User: The target is a DUF3024 domain-containing protein from a Gammaproteobacteria bacterium, possibly just one domain of it: MSVSLLALQRARKQLDVFCAQRNRPGSELFCRVEDSSLVLQYNGQSLVRLEPDGTQWRIFWRREDRSWAPWPHLPVCDDIQRVIDELEQAPLHVHWSR

The starting design is a 79-residue minibinder: NSSSSSSSRKLRKLLFESLKEFLKLYFKAKEKGDEKGVEEVEEMIYQFLKRVTPSPEQAKAYAEFYLYQFGEDIKKLNQ

Modelled complex:
Amino acid sequence: MSVSLLALQRARKQLDVFCAQRNRPGSELFCRVEDSSLVLQYNGQSLVRLEPDGTQWRIFWRREDRSWAPWPHLPVCDDIQRVIDELEQAPLHVHWSR
Amino acid sequence: NSSSSSSSRKLRKLLFESLKEFLKLYFKAKEKGDEKGVEEVEEMIYQFLKRVTPSPEQAKAYAEFYLYQFGEDIKKLNQ
């Protein structure tokens, strides 16, 4: 348990705002807490996982075989806004853009 | 991780713009069931990424990441 409960709640809140701004019919985006990690789900599919590691987050994407692989552009960060910026850029932006 | 976020954003714009044409070819081949065409374009994408990433492992990770995400999106759009 490397991340405090407060830090988890702050990160979750930031992701919840992002998800709420992108939700619409046919494009259901939610953030869930799983064992102190955060998982972003799109239309029922887990796409992104954030695992705490000290004062940082390790960022993963979901492979076709359902394993988690490090995010190529941002494998580690200490600021959730950087994750949100990544979600708005290629390639994941295609999921929630028109 | 020593890369600045500004350099990372420029790399992504370049990757996305450069990959669009390869992705069009990939999905056309896949739609036709042309397995050899699919494999050929996958190799083109990989060779391109090898030129713009620091390692073969990174090139493979980026190729898999982009192809899977766009592949899933195209299926859902059903155009």

What is the site like?

Expert: It spans helices, strands and loops, mixing nonpolar target residues such as Leu47, Trp61 and Pro91 with histidines and charged side chains. All structures and binding outcomes here are predicted by a model, not measured.

User: What does arginine 12 to histidine do, in the binder's first helix?

Expert: It ranks lower than the start. The model places neither design reliably on the target, so contacts cannot say why.

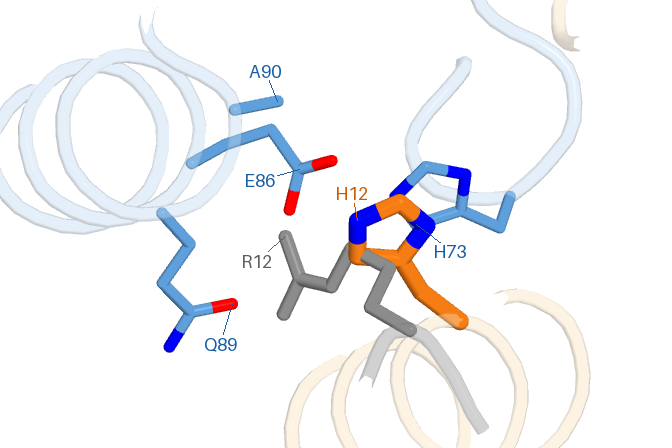
Arginine 12 to histidine, with the old side chain gray, the new one orange, and target His73, Glu86, Gln89 and Ala90 blue. Dashes in these pictures mark polar contacts in a single prediction; only those that persist from model to model count as bonds in the text.

User: And arginine 12 to glutamate, with glutamate 64 to tyrosine in the third helix?

Expert: The pair is computed to be unfavorable, and the binder's placement remains uncertain.

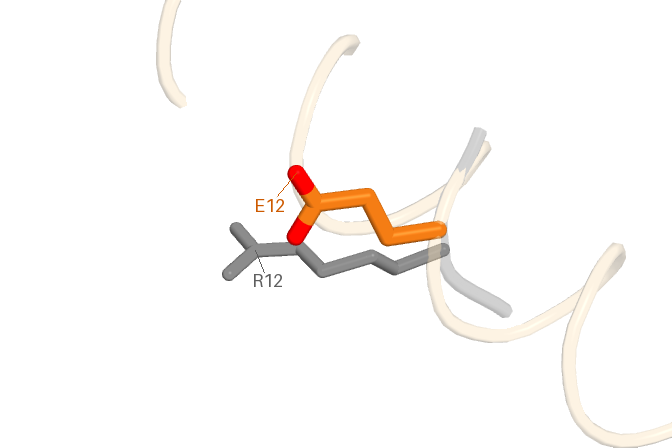
Arginine 12 to glutamate, with the old binder overlaid on the new pose.

User: Tyrosine 66 to valine and lysine 76 to histidine, both in the third helix?

Expert: By the model, this variant is less likely to bind than the start. It offers no dependable contacts to interpret.

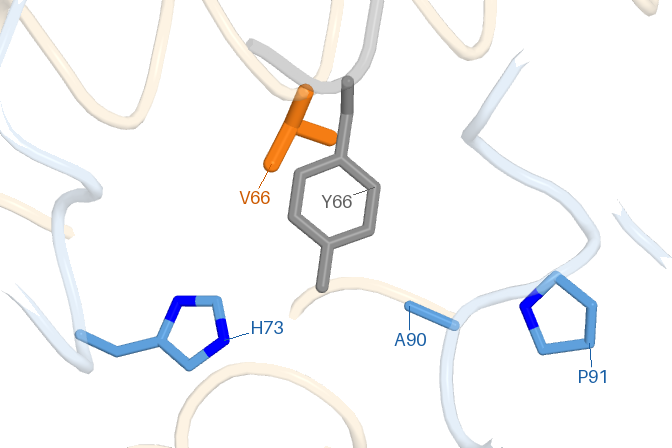
Tyrosine 66 to valine, with target His73, Ala90 and Pro91.

User: Arginine 12 to glutamine, with third-helix tyrosine 68 to histidine?

Expert: This ranks lower too, again without a settled position. Every variant replacing Arg12 falls behind, hinting that it is useful, though only the histidine change isolates it.

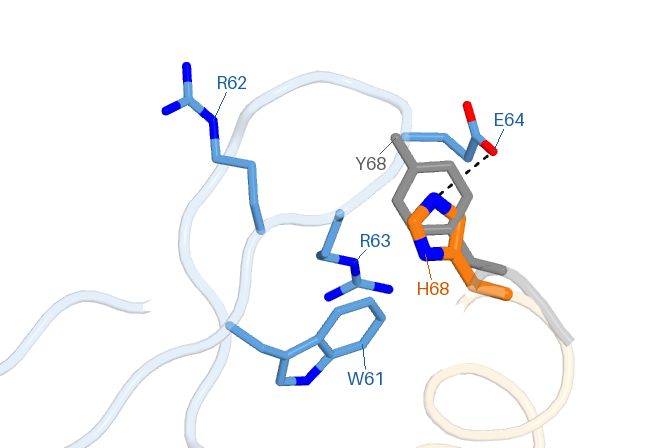
Tyrosine 68 to histidine, with target Trp61, Arg62, Arg63 and Glu64.

User: Phenylalanine 65 to valine and lysine 76 to arginine, along the third helix?

Expert: Together they are computed to be unfavorable, so the start remains the running best. Placement is too uncertain to reveal a cause.

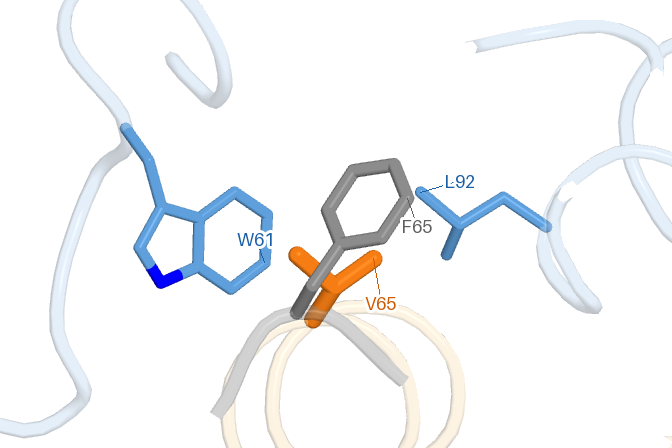
Phenylalanine 65 to valine, with target Trp61 and Leu92 and the old binder overlaid on the new pose.

User: Phenylalanine 16 to tyrosine and glutamine 69 to histidine?

Expert: The modelled interface improves, and both changes enter the running best. The binder now has a defined position. Its first-helix Tyr16 rests against target Ala90 and His93, while its third-helix His69 nestles among target Leu47, Trp61, Pro91 and Leu92 and hydrogen-bonds to target His95. A ring with polar nitrogens plausibly suits that mostly nonpolar patch, but neither change can be credited alone.

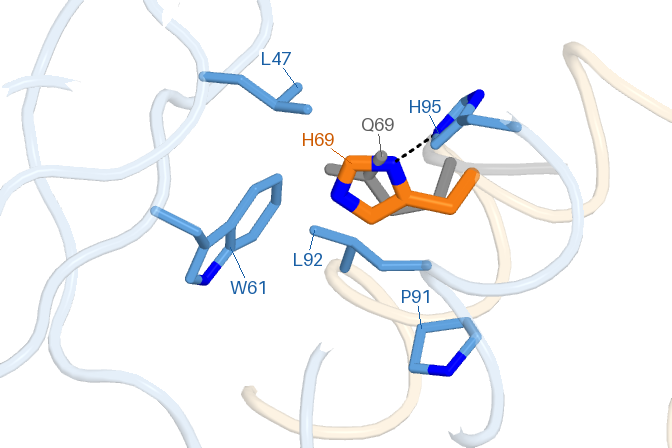
Glutamine 69 to histidine, with target Leu47, Trp61, Pro91, Leu92 and His95.

User: What about leucine 15 to arginine, in the first helix?

Expert: It ranks far below the running best. Leu15 only grazes target His73, yet with arginine the binder loses its defined position. So light a contact hardly explains this; a long, charged side chain may fit poorly at the interface's edge.

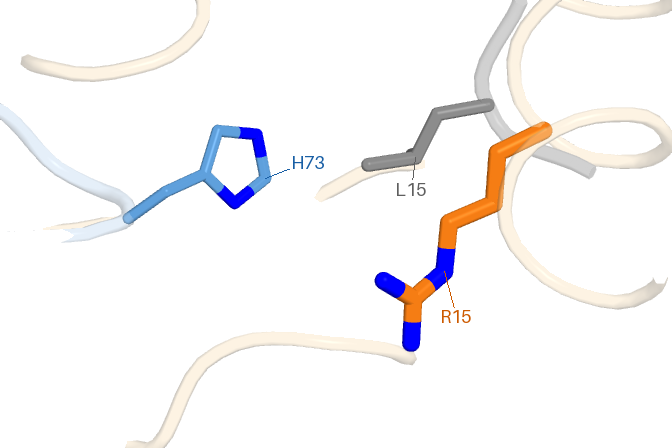
Leucine 15 to arginine, overlaid on the earlier pose beside target His73.

User: Tyrosine 62 to arginine, in the third helix?

Expert: The modelled interface deteriorates sharply. Tyr62 lies against target Pro72 and His73, hydrogen-bonding to the proline's backbone and to the histidine. Arginine leaves no reliable placement, perhaps because a flexible, charged side chain covers this loop poorly.

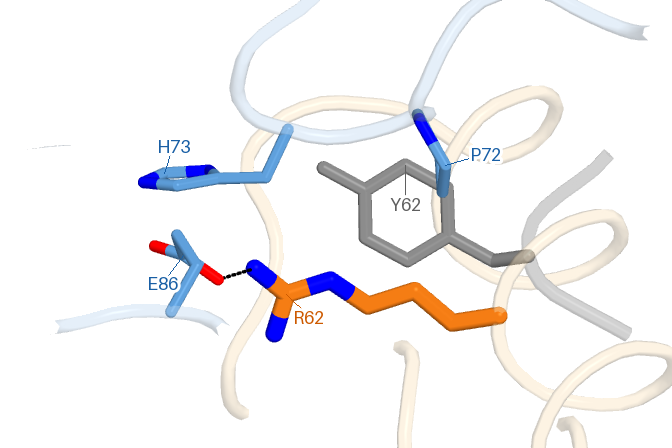
Tyrosine 62 to arginine, with target Pro72, His73 and Glu86.

User: Glutamate 64 to arginine plus tyrosine 66 to lysine?

Expert: This variant is far less likely to bind, by the model. Binder Glu64 touches target Trp61 and forms a salt bridge with target Arg63. Binder Tyr66 fits against target His73, Ala90 and Pro91, hydrogen-bonding to the histidine and the alanine's backbone. Afterward, placement is uncertain; charge repulsion, loss of the ring or both could be responsible.

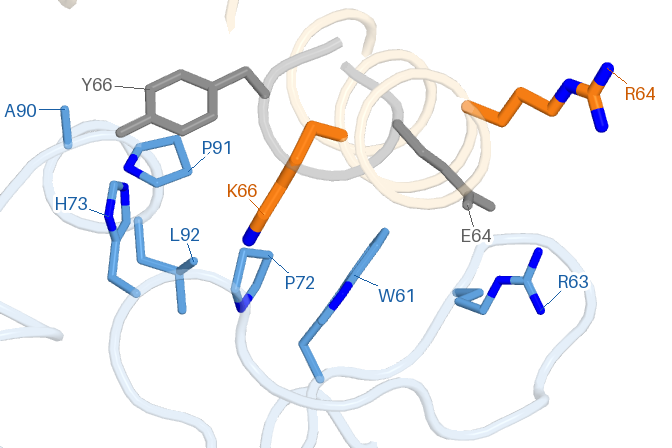
Tyrosine 66 to lysine and glutamate 64 to arginine, overlaid on the earlier pose near target Trp61, Arg63, His73 and Ala90.

User: Tyrosine 68 to phenylalanine, with leucine 77 to alanine near the third helix's end?

Expert: The ranking is essentially unchanged, and neither change is kept. Either ring at 68 meets target Trp61 and Glu64, suggesting the hydroxyl is dispensable. Ala77 gives up only a faint touch on target Arg98.

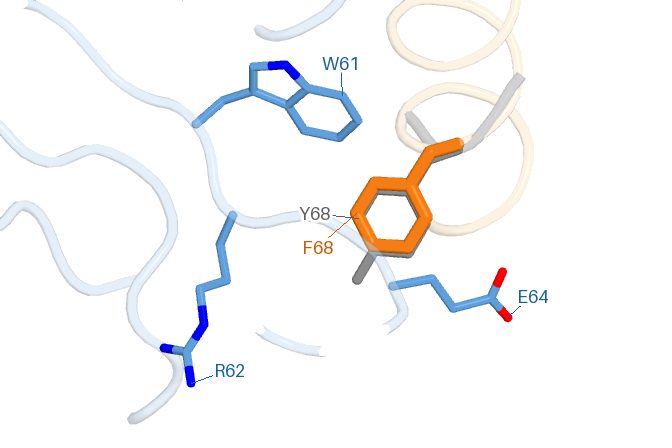
Tyrosine 68 to phenylalanine, with target Trp61, Arg62 and Glu64.

User: Tyrosine 62 to histidine and tyrosine 66 to isoleucine?

Expert: The pair is computed to be strongly unfavorable. Both tyrosines that hydrogen-bond to target His73 are gone, and the model cannot settle the binder. Their separate contributions are unclear.

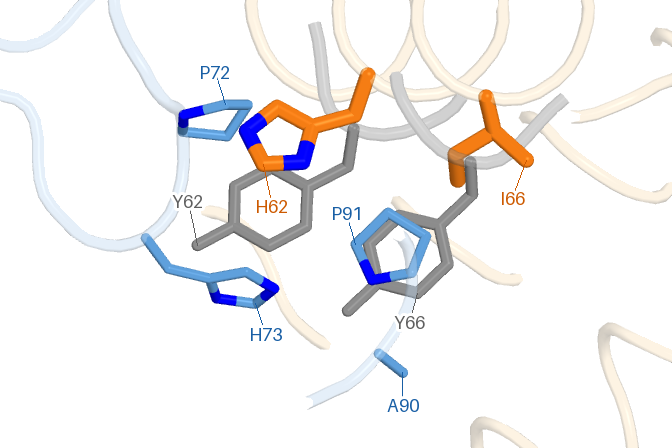
Tyrosine 62 to histidine and tyrosine 66 to isoleucine, overlaid on the earlier pose with target Pro72, His73, Ala90 and Pro91.

User: Leucine 77 to glutamate?

Expert: It ranks lower. Leu77 brushes target Arg98, but glutamate finds no lasting partner despite the complementary charge. Binder Tyr62 also loses its hydrogen bond to the target's Pro72 backbone, and binder Tyr66 parts from target His73, so the cost may be indirect.

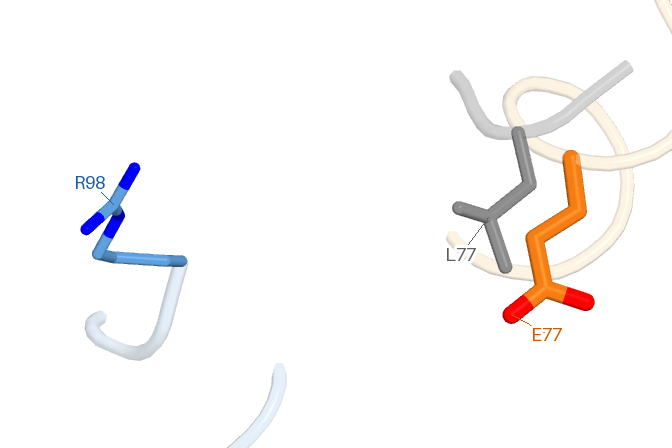
Leucine 77 to glutamate, with target Arg98.

User: Tyrosine 66 to histidine?

Expert: The modelled interface deteriorates, and placement becomes unreliable. The shorter histidine probably cannot bridge target His73 and the Ala90 backbone as tyrosine does.

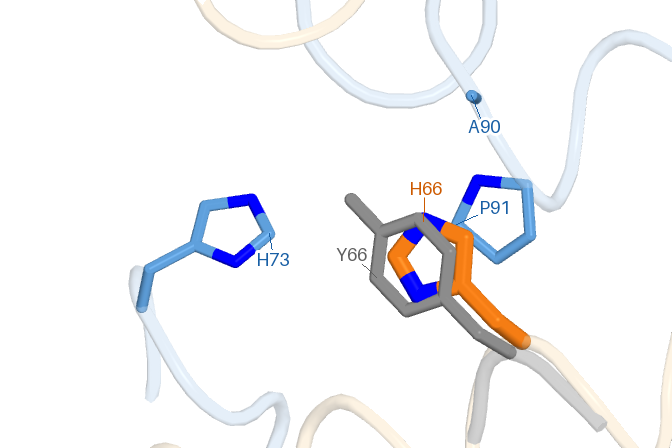
Tyrosine 66 to histidine, with target His73, Ala90 and Pro91.

User: Alanine 61 to glutamine and aspartate 73 to methionine, both in the third helix?

Expert: This variant ranks far lower. Beforehand, binder Ala61 just reaches target Pro72, while binder Asp73 touches target Val94 and forms a salt bridge with target Arg98. Afterward, no dependable arrangement emerges. Crowding at 61 or the lost charge pair could explain it.

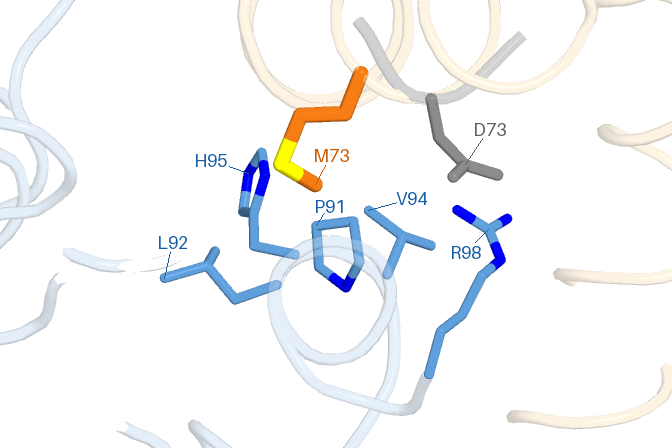
Aspartate 73 to methionine, overlaid on the earlier pose near target Val94, His95 and Arg98.

User: Tyrosine 62 to leucine, with third-helix glutamate 72 to methionine?

Expert: The model finds this variant more likely to bind, making it the running best. Leu62 still covers target Pro72 and His73, without tyrosine's hydrogen bonds. Where Glu72 only skims target His95, Met72 lies against target Tyr42, Leu47 and His95. Binder His69 gains packing with target His95, and binder Asp73 trades its salt bridge for packing and a hydrogen bond with target Tyr42. Added nonpolar contact may drive the gain, though neither change is isolated.

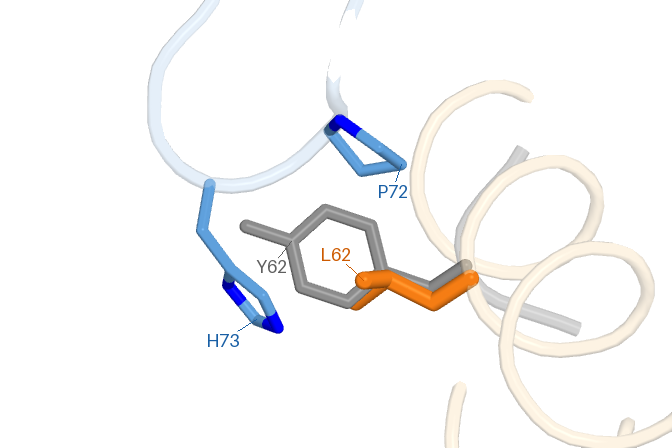
Tyrosine 62 to leucine, with target Pro72 and His73.

User: Lysine 30 to arginine in the first helix, with aspartate 73 to methionine?

Expert: The pair is computed to be favorable and is carried forward. Neither residue at 30 steadily touches the target. Met73 keeps contact with target Val94 but drops aspartate's contacts with target Tyr42 and His95. Binder Lys76 shifts its hydrogen bond from the target's His95 backbone to that of Gly26, and binder Phe70 leaves target Pro91 and His93.

These contacts do not readily explain the gain. Methionine's acceptance here casts suspicion on Gln61 in the earlier pairing, although the surrounding design differs.

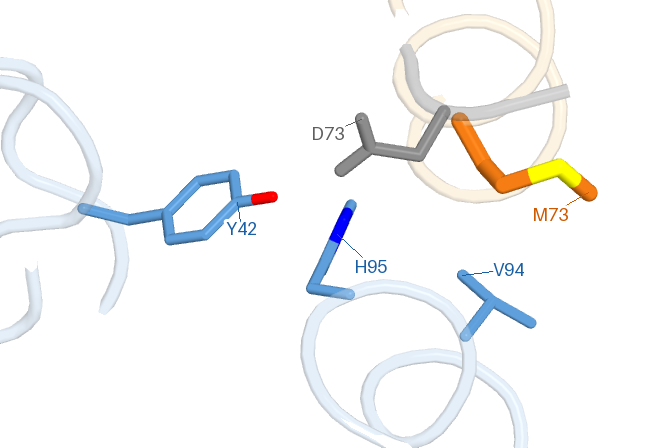
Aspartate 73 to methionine, with target Tyr42, Val94 and His95.

User: Tyrosine 66 to histidine with tyrosine 68 to tryptophan?

Expert: The modelled interface deteriorates greatly. His66 touches only target Pro91, losing tyrosine's hydrogen bonds. Trp68 retains target Trp61 and Glu64 and adds a hydrogen bond to the target's Arg62 backbone, while binder Met72 loses target Tyr42. His66 probably contributes, being unfavorable alone, but tryptophan's effect is unresolved.

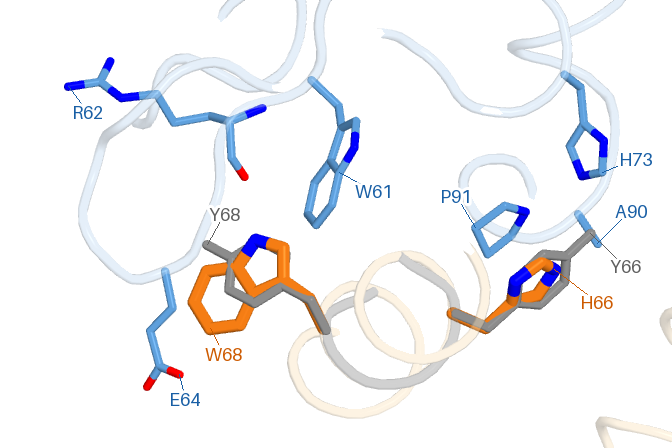
Tyrosine 66 to histidine and tyrosine 68 to tryptophan, with target Trp61, Arg62, His73 and Pro91.

User: Valine 38 to alanine, in the second helix?

Expert: It ranks higher and becomes the running best. Neither side chain holds a contact with the target, although binder Arg12 now meets target Ala90. The helices may settle differently, but the contacts do not establish a cause.

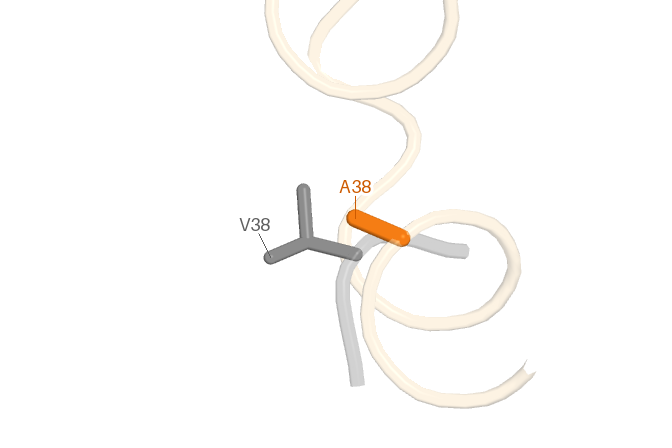
Valine 38 to alanine, with no target residue close enough to draw.

User: Which design is best overall?

Expert: The one carrying Tyr16, Arg30, Ala38, Leu62, His69, Met72 and Met73 ranks far above the start and has a confidently predicted interface. Its sequence is: NSSSSSSSRKLRKLLYESLKEFLKLYFKAREKGDEKGAEEVEEMIYQFLKRVTPSPEQAKALAEFYLYHFGMMIKKLNQ

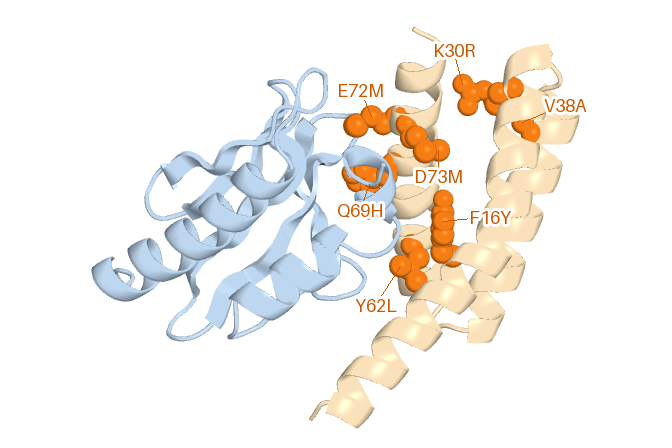
The final complex, with the target pale blue, the binder pale orange and side chains that differ from the start as orange spheres.

User: What does this target want from a binder?

Expert: The predictions favor a third helix rich in aromatic and nonpolar side chains. Binder Tyr66 combines packing and hydrogen bonds around target His73 and Ala90, and every variant replacing it ranks lower. Binder Phe65 covers target Trp61, Trp71, Pro72, Pro91 and Leu92, while binder His69 joins packing with a hydrogen bond to target His95. Leucine or tyrosine serves at 62, and tyrosine or phenylalanine at 68. Methionines at 72 and 73 cover target Tyr42, Leu47 and Val94, though their support comes from paired changes.

Polar contacts surround this core: binder Arg9, Arg12 and Glu64 pair with target Asp85, Glu86 and Arg63, respectively, and binder Lys76 hydrogen-bonds to target Tyr42 and the Gly26 backbone. Binder Tyr16 adds a ring against target Ala90 and His93.

The predictions disfavor arginine at binder positions 15 or 62, histidine at 12 or 66, and glutamate at 77. Less certainly, they also argue against enlarging Ala61 or reversing the charge at 64.